# Mutating a minibinder against a Syntrophales phosphoesterase

The target is a phosphoesterase from Syntrophales, possibly one domain of it: MNENKVKIGVLSDTHISGFDQNLKKNIDEHFSDVDLIFHAGDLVDLCVLDLFGDKDVRAVCGNMDNRRVKEELPEHLLMDIAGFKIGLIHGWGSPEGMERRLADRLGKLDCIVFGHTHYPVHKTINGIFFFNPGSAVDKRFARERSIGILELGREIRGRIITIK

The starting binder has 79 residues: MVFFRFKKKKRASERELARVIKKARRRGRLDPKKGRIVLEPEEAEKFYGQKGFRVIILKNAKVLVRIRRSVLERLLKKI

Structure prediction before any mutation:
């Protein structure tokens, strides 16, 4: 029995300030059975959280968030879930060297979930699983949009879901 | 350094939830119009994963519990 297994819907860089029917549809389709949702920042308005229904949410603010988001949401979160130490933070600067900067900022963790770059990442460096779901909102025709799923059981597993 | 815990918990009884909500109201922490309560982390744990509630962590280790209107109205009548 996987009683301690936790499934997490992960999204980031939504960059919307009102209702988005396409994003709502994708959340309903892909996050219907998750235990909680992580948002790694750049919402840019708290109204984005209303798209998640009754799901518990862990969210941080990013650089492009409006004043109210920055006043209410933390800049990072440290969590203990299913026996794993997990950080959630938006990130900053260029994609180059990001994982090192995040580890220097948050310390030794099992997993660091981040956003900012709009590029999906799921890789382990020095024992830390780095996970970036990409950006959930397409700003240009050629750019792919994505969200993620984290599964916390015997180990941490992450996968990226390209959405339309 | 604070690590916020999350565990899948058995459902808390509606009586237990109503007690916490009414205590928050007496302390001025409930916005009944918006269905919003701000709690300390220990107080909020009963609400994790409960249908009709949504738990969001805020700055300074405060925890927001959003309550669906129909659920809030029902729970405030129970006691």
């Amino acid at each position: 029995m996987n009683e301690n297994k936790v499934k997490i819907g992960v999204l980031s860089d939504t960059h919307i300030s009102g209702f988005d029917q396409n994003l709502k549809k994708n959340i309903d389709e892909h996050f219907s059975d998750v235990d909680l949702i992580f948002h790694a920042g750049d919402l840019v308005d708290l109204c984005v959280l209303d798209l998640f229904g009754d799901k518990d949410v862990r969210a941080v603010c990013g650089n492009m968030d409006n004043r109210r988001v920055k006043e209410e949401l933390p800049e990072h979160l440290l969590m203990d879930i299913a026996g794993f130490k997990i950080g959630l933070i938006h990130g900053w600067g260029s994609p180059e060297g990001m994982e090192r900067r995040l580890a220097d900022r948050l310390g030794k963790l099992d997993c660091i979930v981040f956003g900012h770059t709009h590029y999906p990442v799921h890789k382990t460096i020095n024992g830390i699983f780095f996970f970036n779901p990409g950006s959930a909102v397409d700003k240009r025709f050629a750019r792919e949009r994505s969200i993620g799923i984290l599964e916390l059981g015997r180990e941490i597993r992450g996968r990226i879901i390209t959405i339309k | 350094m604070v690590f916020f815990r999350f565990k899948k918990k058995k459902r808390a009884s509606e009586r237990e939830l109503a007690r916490v909500i009414k205590k928050a109201r007496r302390r001025g922490r409930l916005d009944p119009k918006k269905g919003r309560i701000v709690l300390e982390p220990e107080e909020a744990e009963k609400f994790y994963g409960q249908k009709g509630f949504r738990v969001i962590i805020l700055k300074n280790a405060k925890v927001l519990v959003r309550i669906r209107r129909s659920v809030l109205e029902r729970l405030l009548k129970k006691i």

The target site includes the strand L77 to I81, nearby V6, D35 and L36, the acidic stretch from D50 to R58, and the turn around E72. The binder meets it with its N-terminal loop and the region around its second strand.

All structures and outcomes here are computed, without experimental confirmation. Each trial mutates the template, the best design so far.

## Y48->F and F53->D

What if binder loop residue 48 loses its hydroxyl and strand residue 53 becomes acidic? The design ranks far lower, with no reliable binding pose. Both original rings only graze the target near D56. An aspartate might be repelled by target D54 and D56, or unsettle the binder's strand.

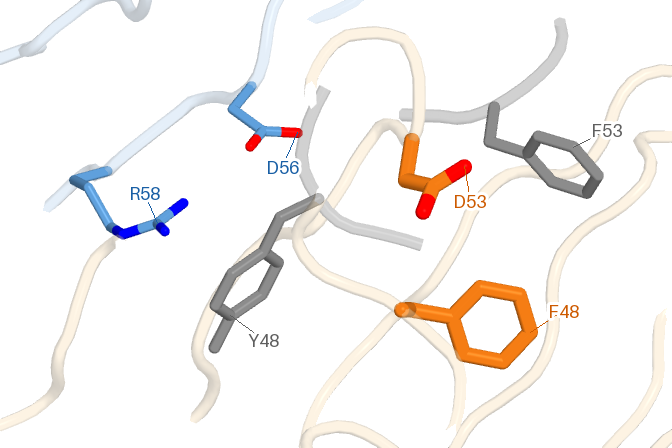
Y48->F and F53->D near target D56 and R58, with old side chains gray, new ones orange and target residues blue. Dashes in these pictures mark polar contacts in a single prediction; the text counts only contacts that most of the models share.

## V2->R and Y48->I

How do an arginine near the N-terminus and an isoleucine at 48 fare? Predicted affinity increases, and this becomes the template. Both positions remain peripheral, and binder K59 stops packing against target E72, so the contacts leave the gain unexplained.

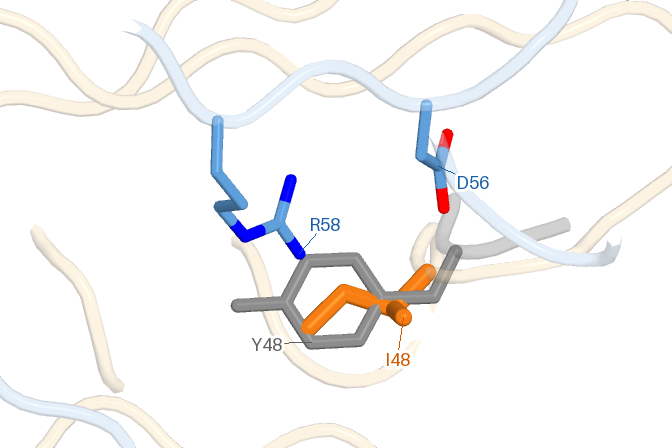
Y48->I beside target D56 and R58.

## F4->L and K8->R

Can the N-terminal loop accept two conservative mutations? They are predicted to weaken binding greatly. L4 keeps the backbone hydrogen bonds to target L78 and D80 but loses the ring's packing on L77. R8, though still positive, loses the salt bridge to target D35 and the hydrogen bond to K5. Either loss could matter.

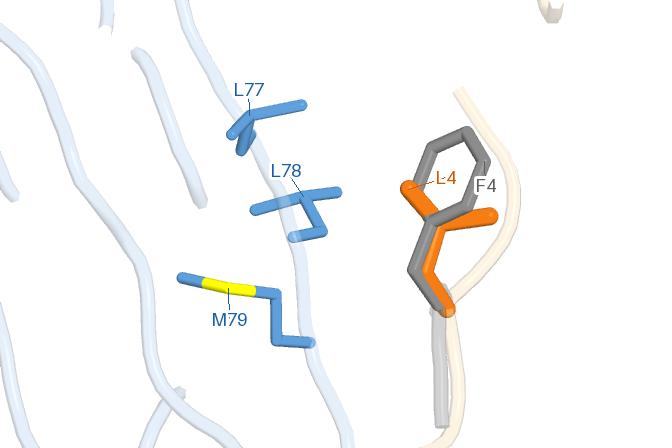
F4->L beside target L77, L78 and M79.

## F53->A and L58->F

What about removing one ring from the second strand and adding another? Predicted binding is sharply reduced. F58 gains packing on target E72 and L73, while binder R54 stops packing on L49. Both trials replacing F53 fare badly, hinting that it supports the fold, though neither isolates it.

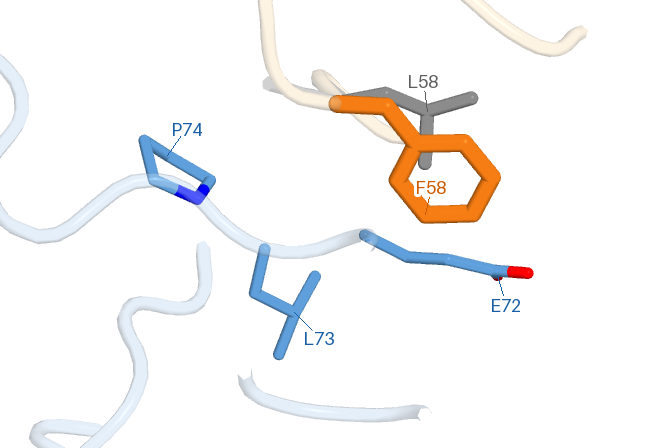
L58->F beside target E72, L73 and P74.

## G49->S and I56->N

Does it matter if loop residue 49 and strand residue 56 turn polar? Predicted binding is essentially unchanged, and the template stays. S49 retains the backbone hydrogen bond to target D56. Like the isoleucine, N56 only brushes target L49 and V57, so little packing seems at stake.

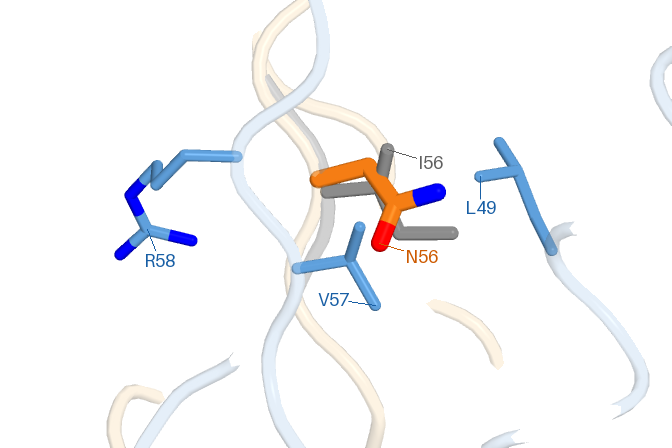
I56->N near target L49, V57 and R58.

## F3->S and K8->T

What follows from two small polar residues in the N-terminal loop? Predicted affinity decreases steeply. F3 lies against target L78, M79, K85 and L109, whereas serine reaches only L78. T8 loses the links to target K5 and D35. Hydrophobic burial and charge pairing go together, so their shares are unknown.

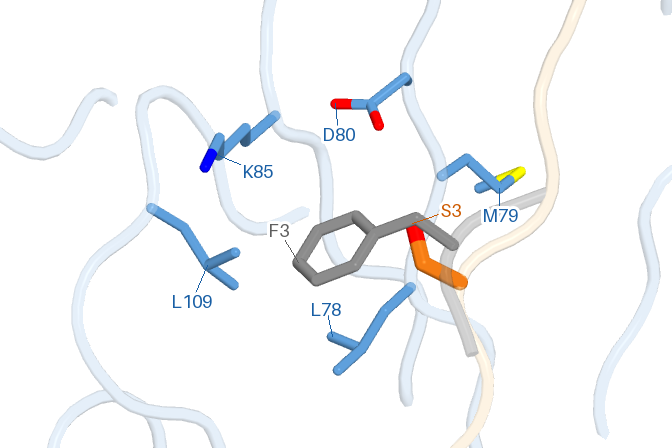
F3->S among target L78, M79, D80, K85 and L109.

## F6->R and I48->H

How do arginine and histidine do at these loop positions? The pair is predicted to be deleterious. R6 gives up the ring's packing on target V6, D35 and L36, pairing with D56 but approaching the positive R58. Binder K8 also loses its contacts. These costs apparently outweigh the new salt bridge and a hydrogen bond from H48 to target R58.

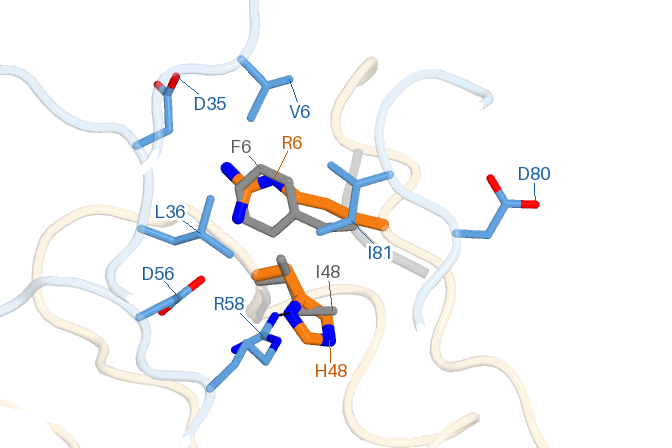
F6->R and I48->H near target V6, D35, L36, D56, R58 and I81.

## F4->Y and G49->S

What does a hydroxyl at each of these loop positions bring? The design ranks higher and becomes the template. Y4 still packs on target L77, and both positions keep their backbone hydrogen bonds. Binder R54 gains packing on target K55, but nothing clearly accounts for the improvement.

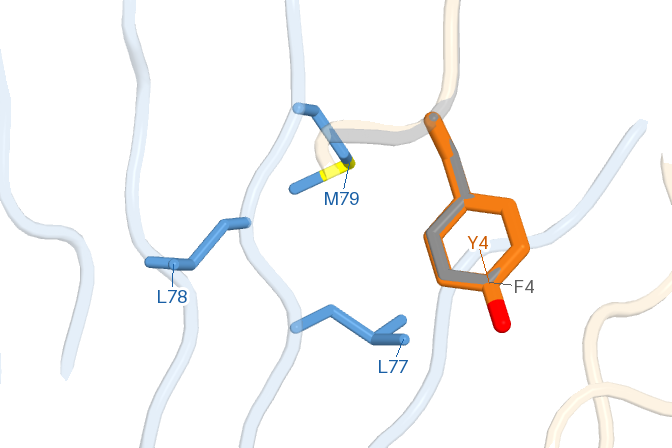
F4->Y beside target L77, L78 and M79.

## V55->T and L64->S

And hydroxyls in the second and third strands? They are predicted to strengthen binding, and both carry forward. Threonine keeps valine's strand-friendly branched shape and backbone bonds, while replacing packing on target D56 with side-chain hydrogen bonds to D56 and R58. Position 64 has no lasting target contact either way, making T55 the likelier, though unproven, cause.

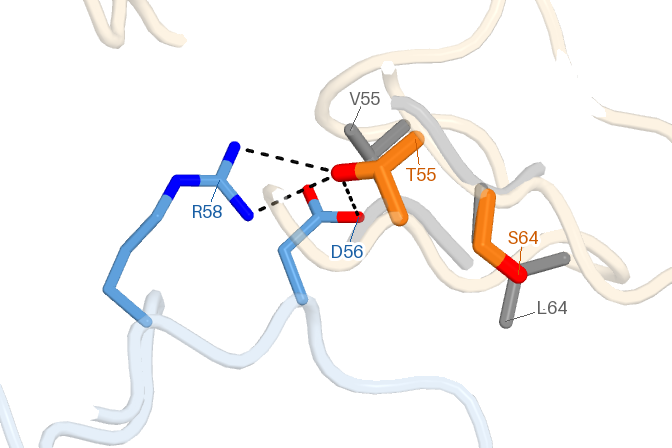
V55->T and L64->S, with target D56 and R58.

## F6->M and I48->K

Would methionine and lysine serve in the loops? Predicted binding is reduced. M6 retains packing on target L36 and I81 but loses V6, D35 and D56, and binder K8 again disengages. K48 also puts positive charge near target R58, so lost coverage and repulsion are both plausible causes.

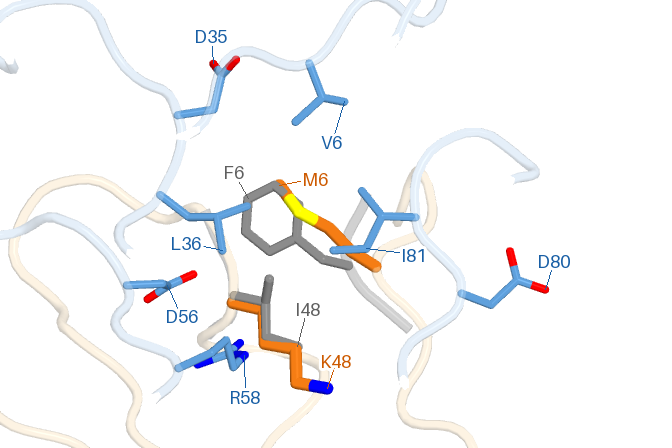
F6->M and I48->K near target V6, D35, L36, D56, R58 and I81.

## Y4->F and R36->A

What if position 4 reverts and the first strand loses an arginine? The pair is predicted to be neutral, so the template stands. F4 makes the same contacts as tyrosine, while A36 drops the salt bridge to target E72. Neither the hydroxyl nor that bridge appears essential.

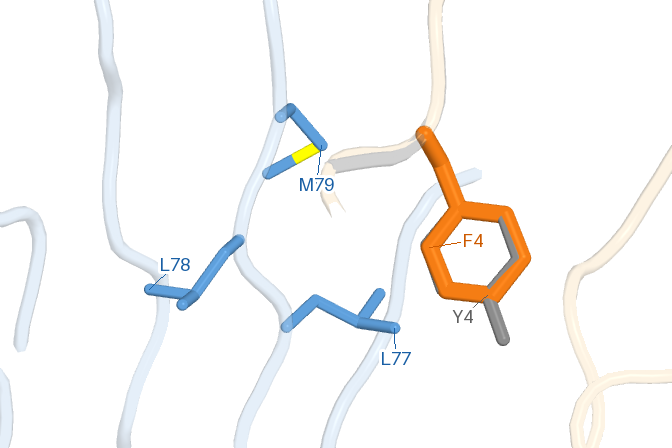
Y4->F beside target L77, L78 and M79.

## F6->Y and G52->Y

Is there room for two more tyrosines in the loops? Predicted affinity holds about level, and neither is kept. Y6 preserves most of the ring's packing and hydrogen-bonds to the backbone of target D35. Y52 loses glycine's backbone bond to target D54, possibly offsetting that addition.

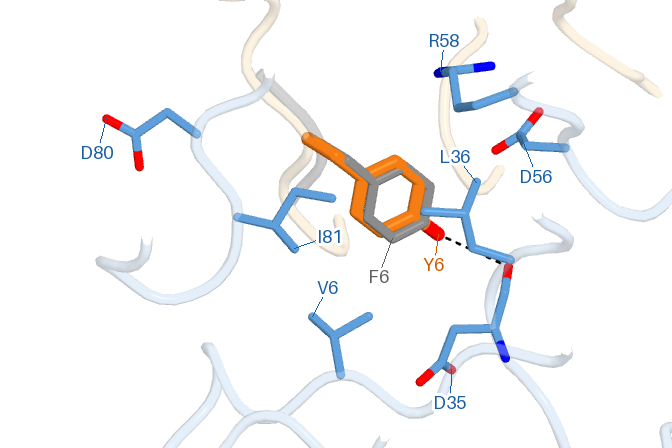
F6->Y among target V6, D35, L36, D56 and I81.

## R5->Q and F6->V

How does the N-terminal loop respond to two shorter side chains? The design ranks lower. Q5 gains packing on target D80, but valine reaches only L36 and I81 and loses the backbone bond to D80. With the arginine and methionine results, this suggests position 6 favors an aromatic ring.

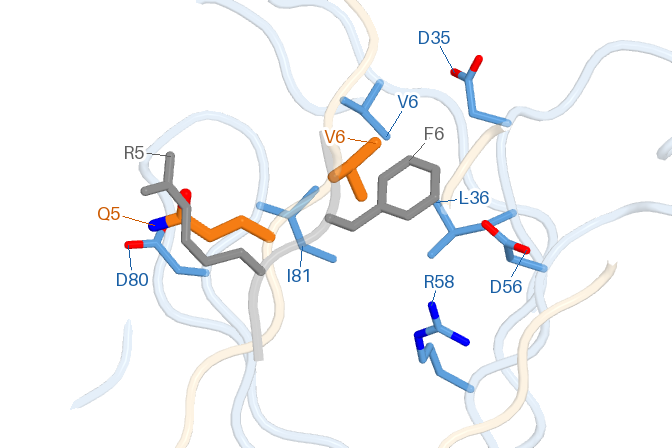
R5->Q and F6->V near target V6, D35, L36, D80 and I81.

## M1->F and R54->P

What do an N-terminal ring and a proline in the second strand do? Predicted binding is about unchanged, leaving the template in place. P54 loses the salt bridge to target D50, the hydrogen bond to L49 and packing on V57. F1 gains packing on target L78, which may compensate, or the arginine may contribute little.

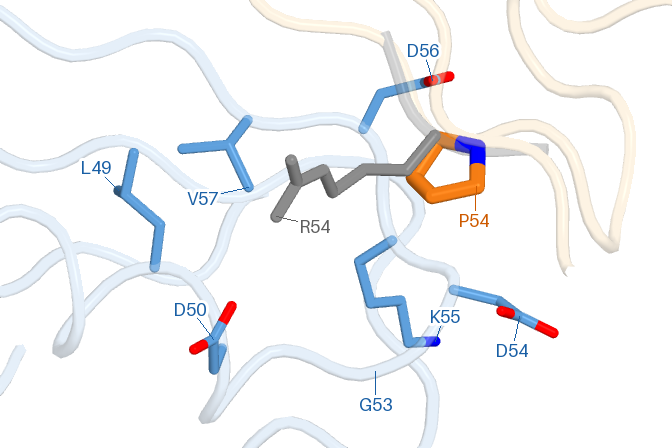
R54->P near target L49, D50, D54 and V57.

## Y4->F and R68->K

What if the reversion at 4 comes with a lysine at loop position 68? The design ranks about the same and is set aside. F4 again matches tyrosine's contacts, suggesting the ring is what counts. K68 loses the salt bridge to target D54 at no evident cost.

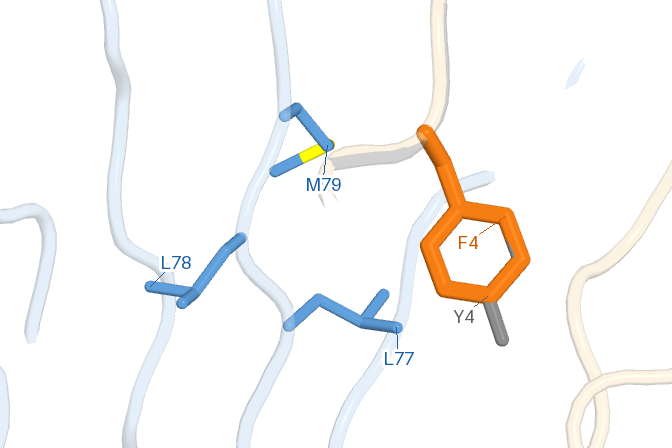
Y4->F next to target L77, L78 and M79.

## F6->Y and I48->T

How does tyrosine at 6 fare alongside threonine at 48? The effect is predicted to be neutral, and the template remains. Y6 again covers target V6, L36, D56 and I81 and bonds to the D35 backbone. T48, like isoleucine, scarcely meets target D56 and R58, consistent with a modest interface role.

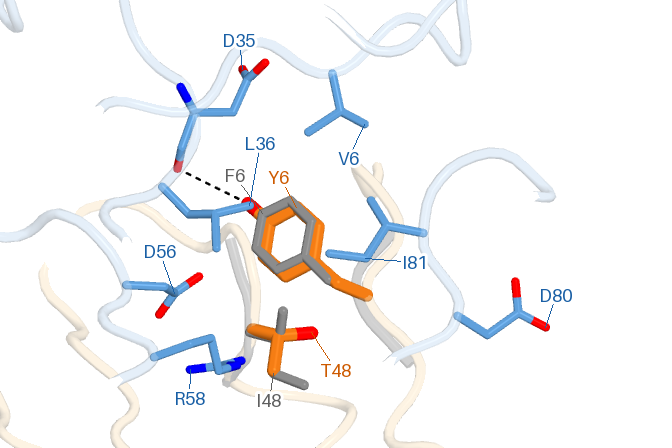
F6->Y and I48->T near target V6, D35, L36, D56, R58 and I81.

## R36->K and R66->Q

What happens when the first and third strands each give up an arginine? Predicted affinity stays about the same, and neither mutation is adopted. The salt bridges to target E72 and D50 both vanish. Such pairs may add little because water competes for exposed charges.

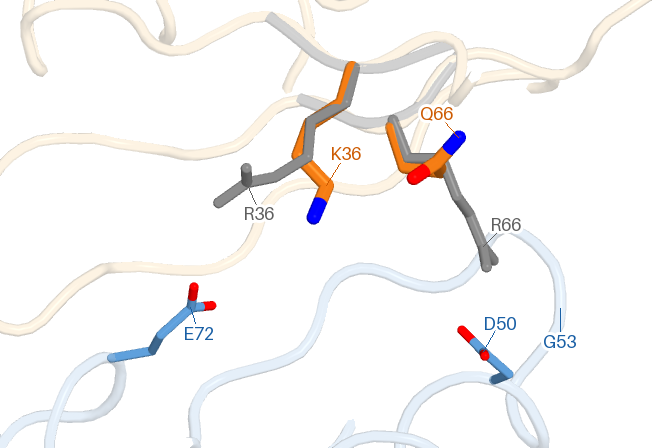
R36->K and R66->Q near target D50, G53 and E72.

## The resulting design

The best design carries V2->R, F4->Y, Y48->I, G49->S, V55->T and L64->S, and ranks far higher than the start, with a confidently predicted interface: MRFYRFKKKKRASERELARVIKKARRRGRLDPKKGRIVLEPEEAEKFISQKGFRTIILKNAKVSVRIRRSVLERLLKKI

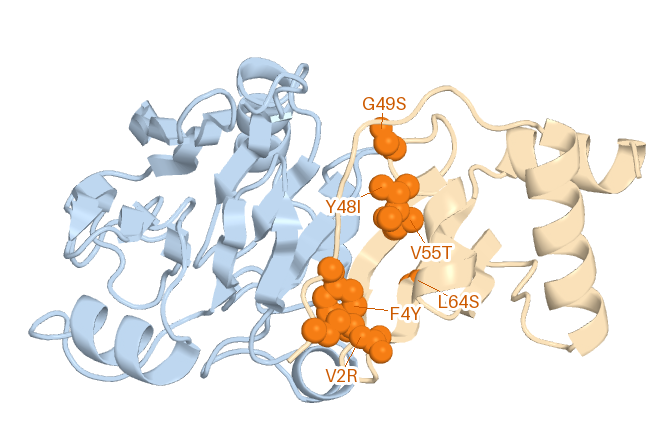
The final complex, with the target pale blue, the binder pale orange and side chains that differ from the start as orange spheres.

## What this target wants

The predictions favor an aromatic N-terminal loop paired by its backbone with target L78 and D80. Binder F3 covers target L78, M79 and L109. Phenylalanine or tyrosine suits both position 4, against target L77, and position 6, against V6, L36 and I81. Binder K8 ties the loop to target D35, and every design losing that link ranks lower.

The binder's second strand forms the other anchor, with threonine favored at 55 for hydrogen bonding to target D56 and R58. Its untested neighbors I57 and K59 contact target L77 and the turn around E72, respectively. The salt bridges from binder R36, R54, R66 and R68 appear more dispensable.

The predictions argue against replacing the rings at 3, 4, 6 or 53 with nonaromatic side chains, replacing K8, or placing positive charge beside target R58. Because the mutations come in pairs, each of these preferences remains an inference.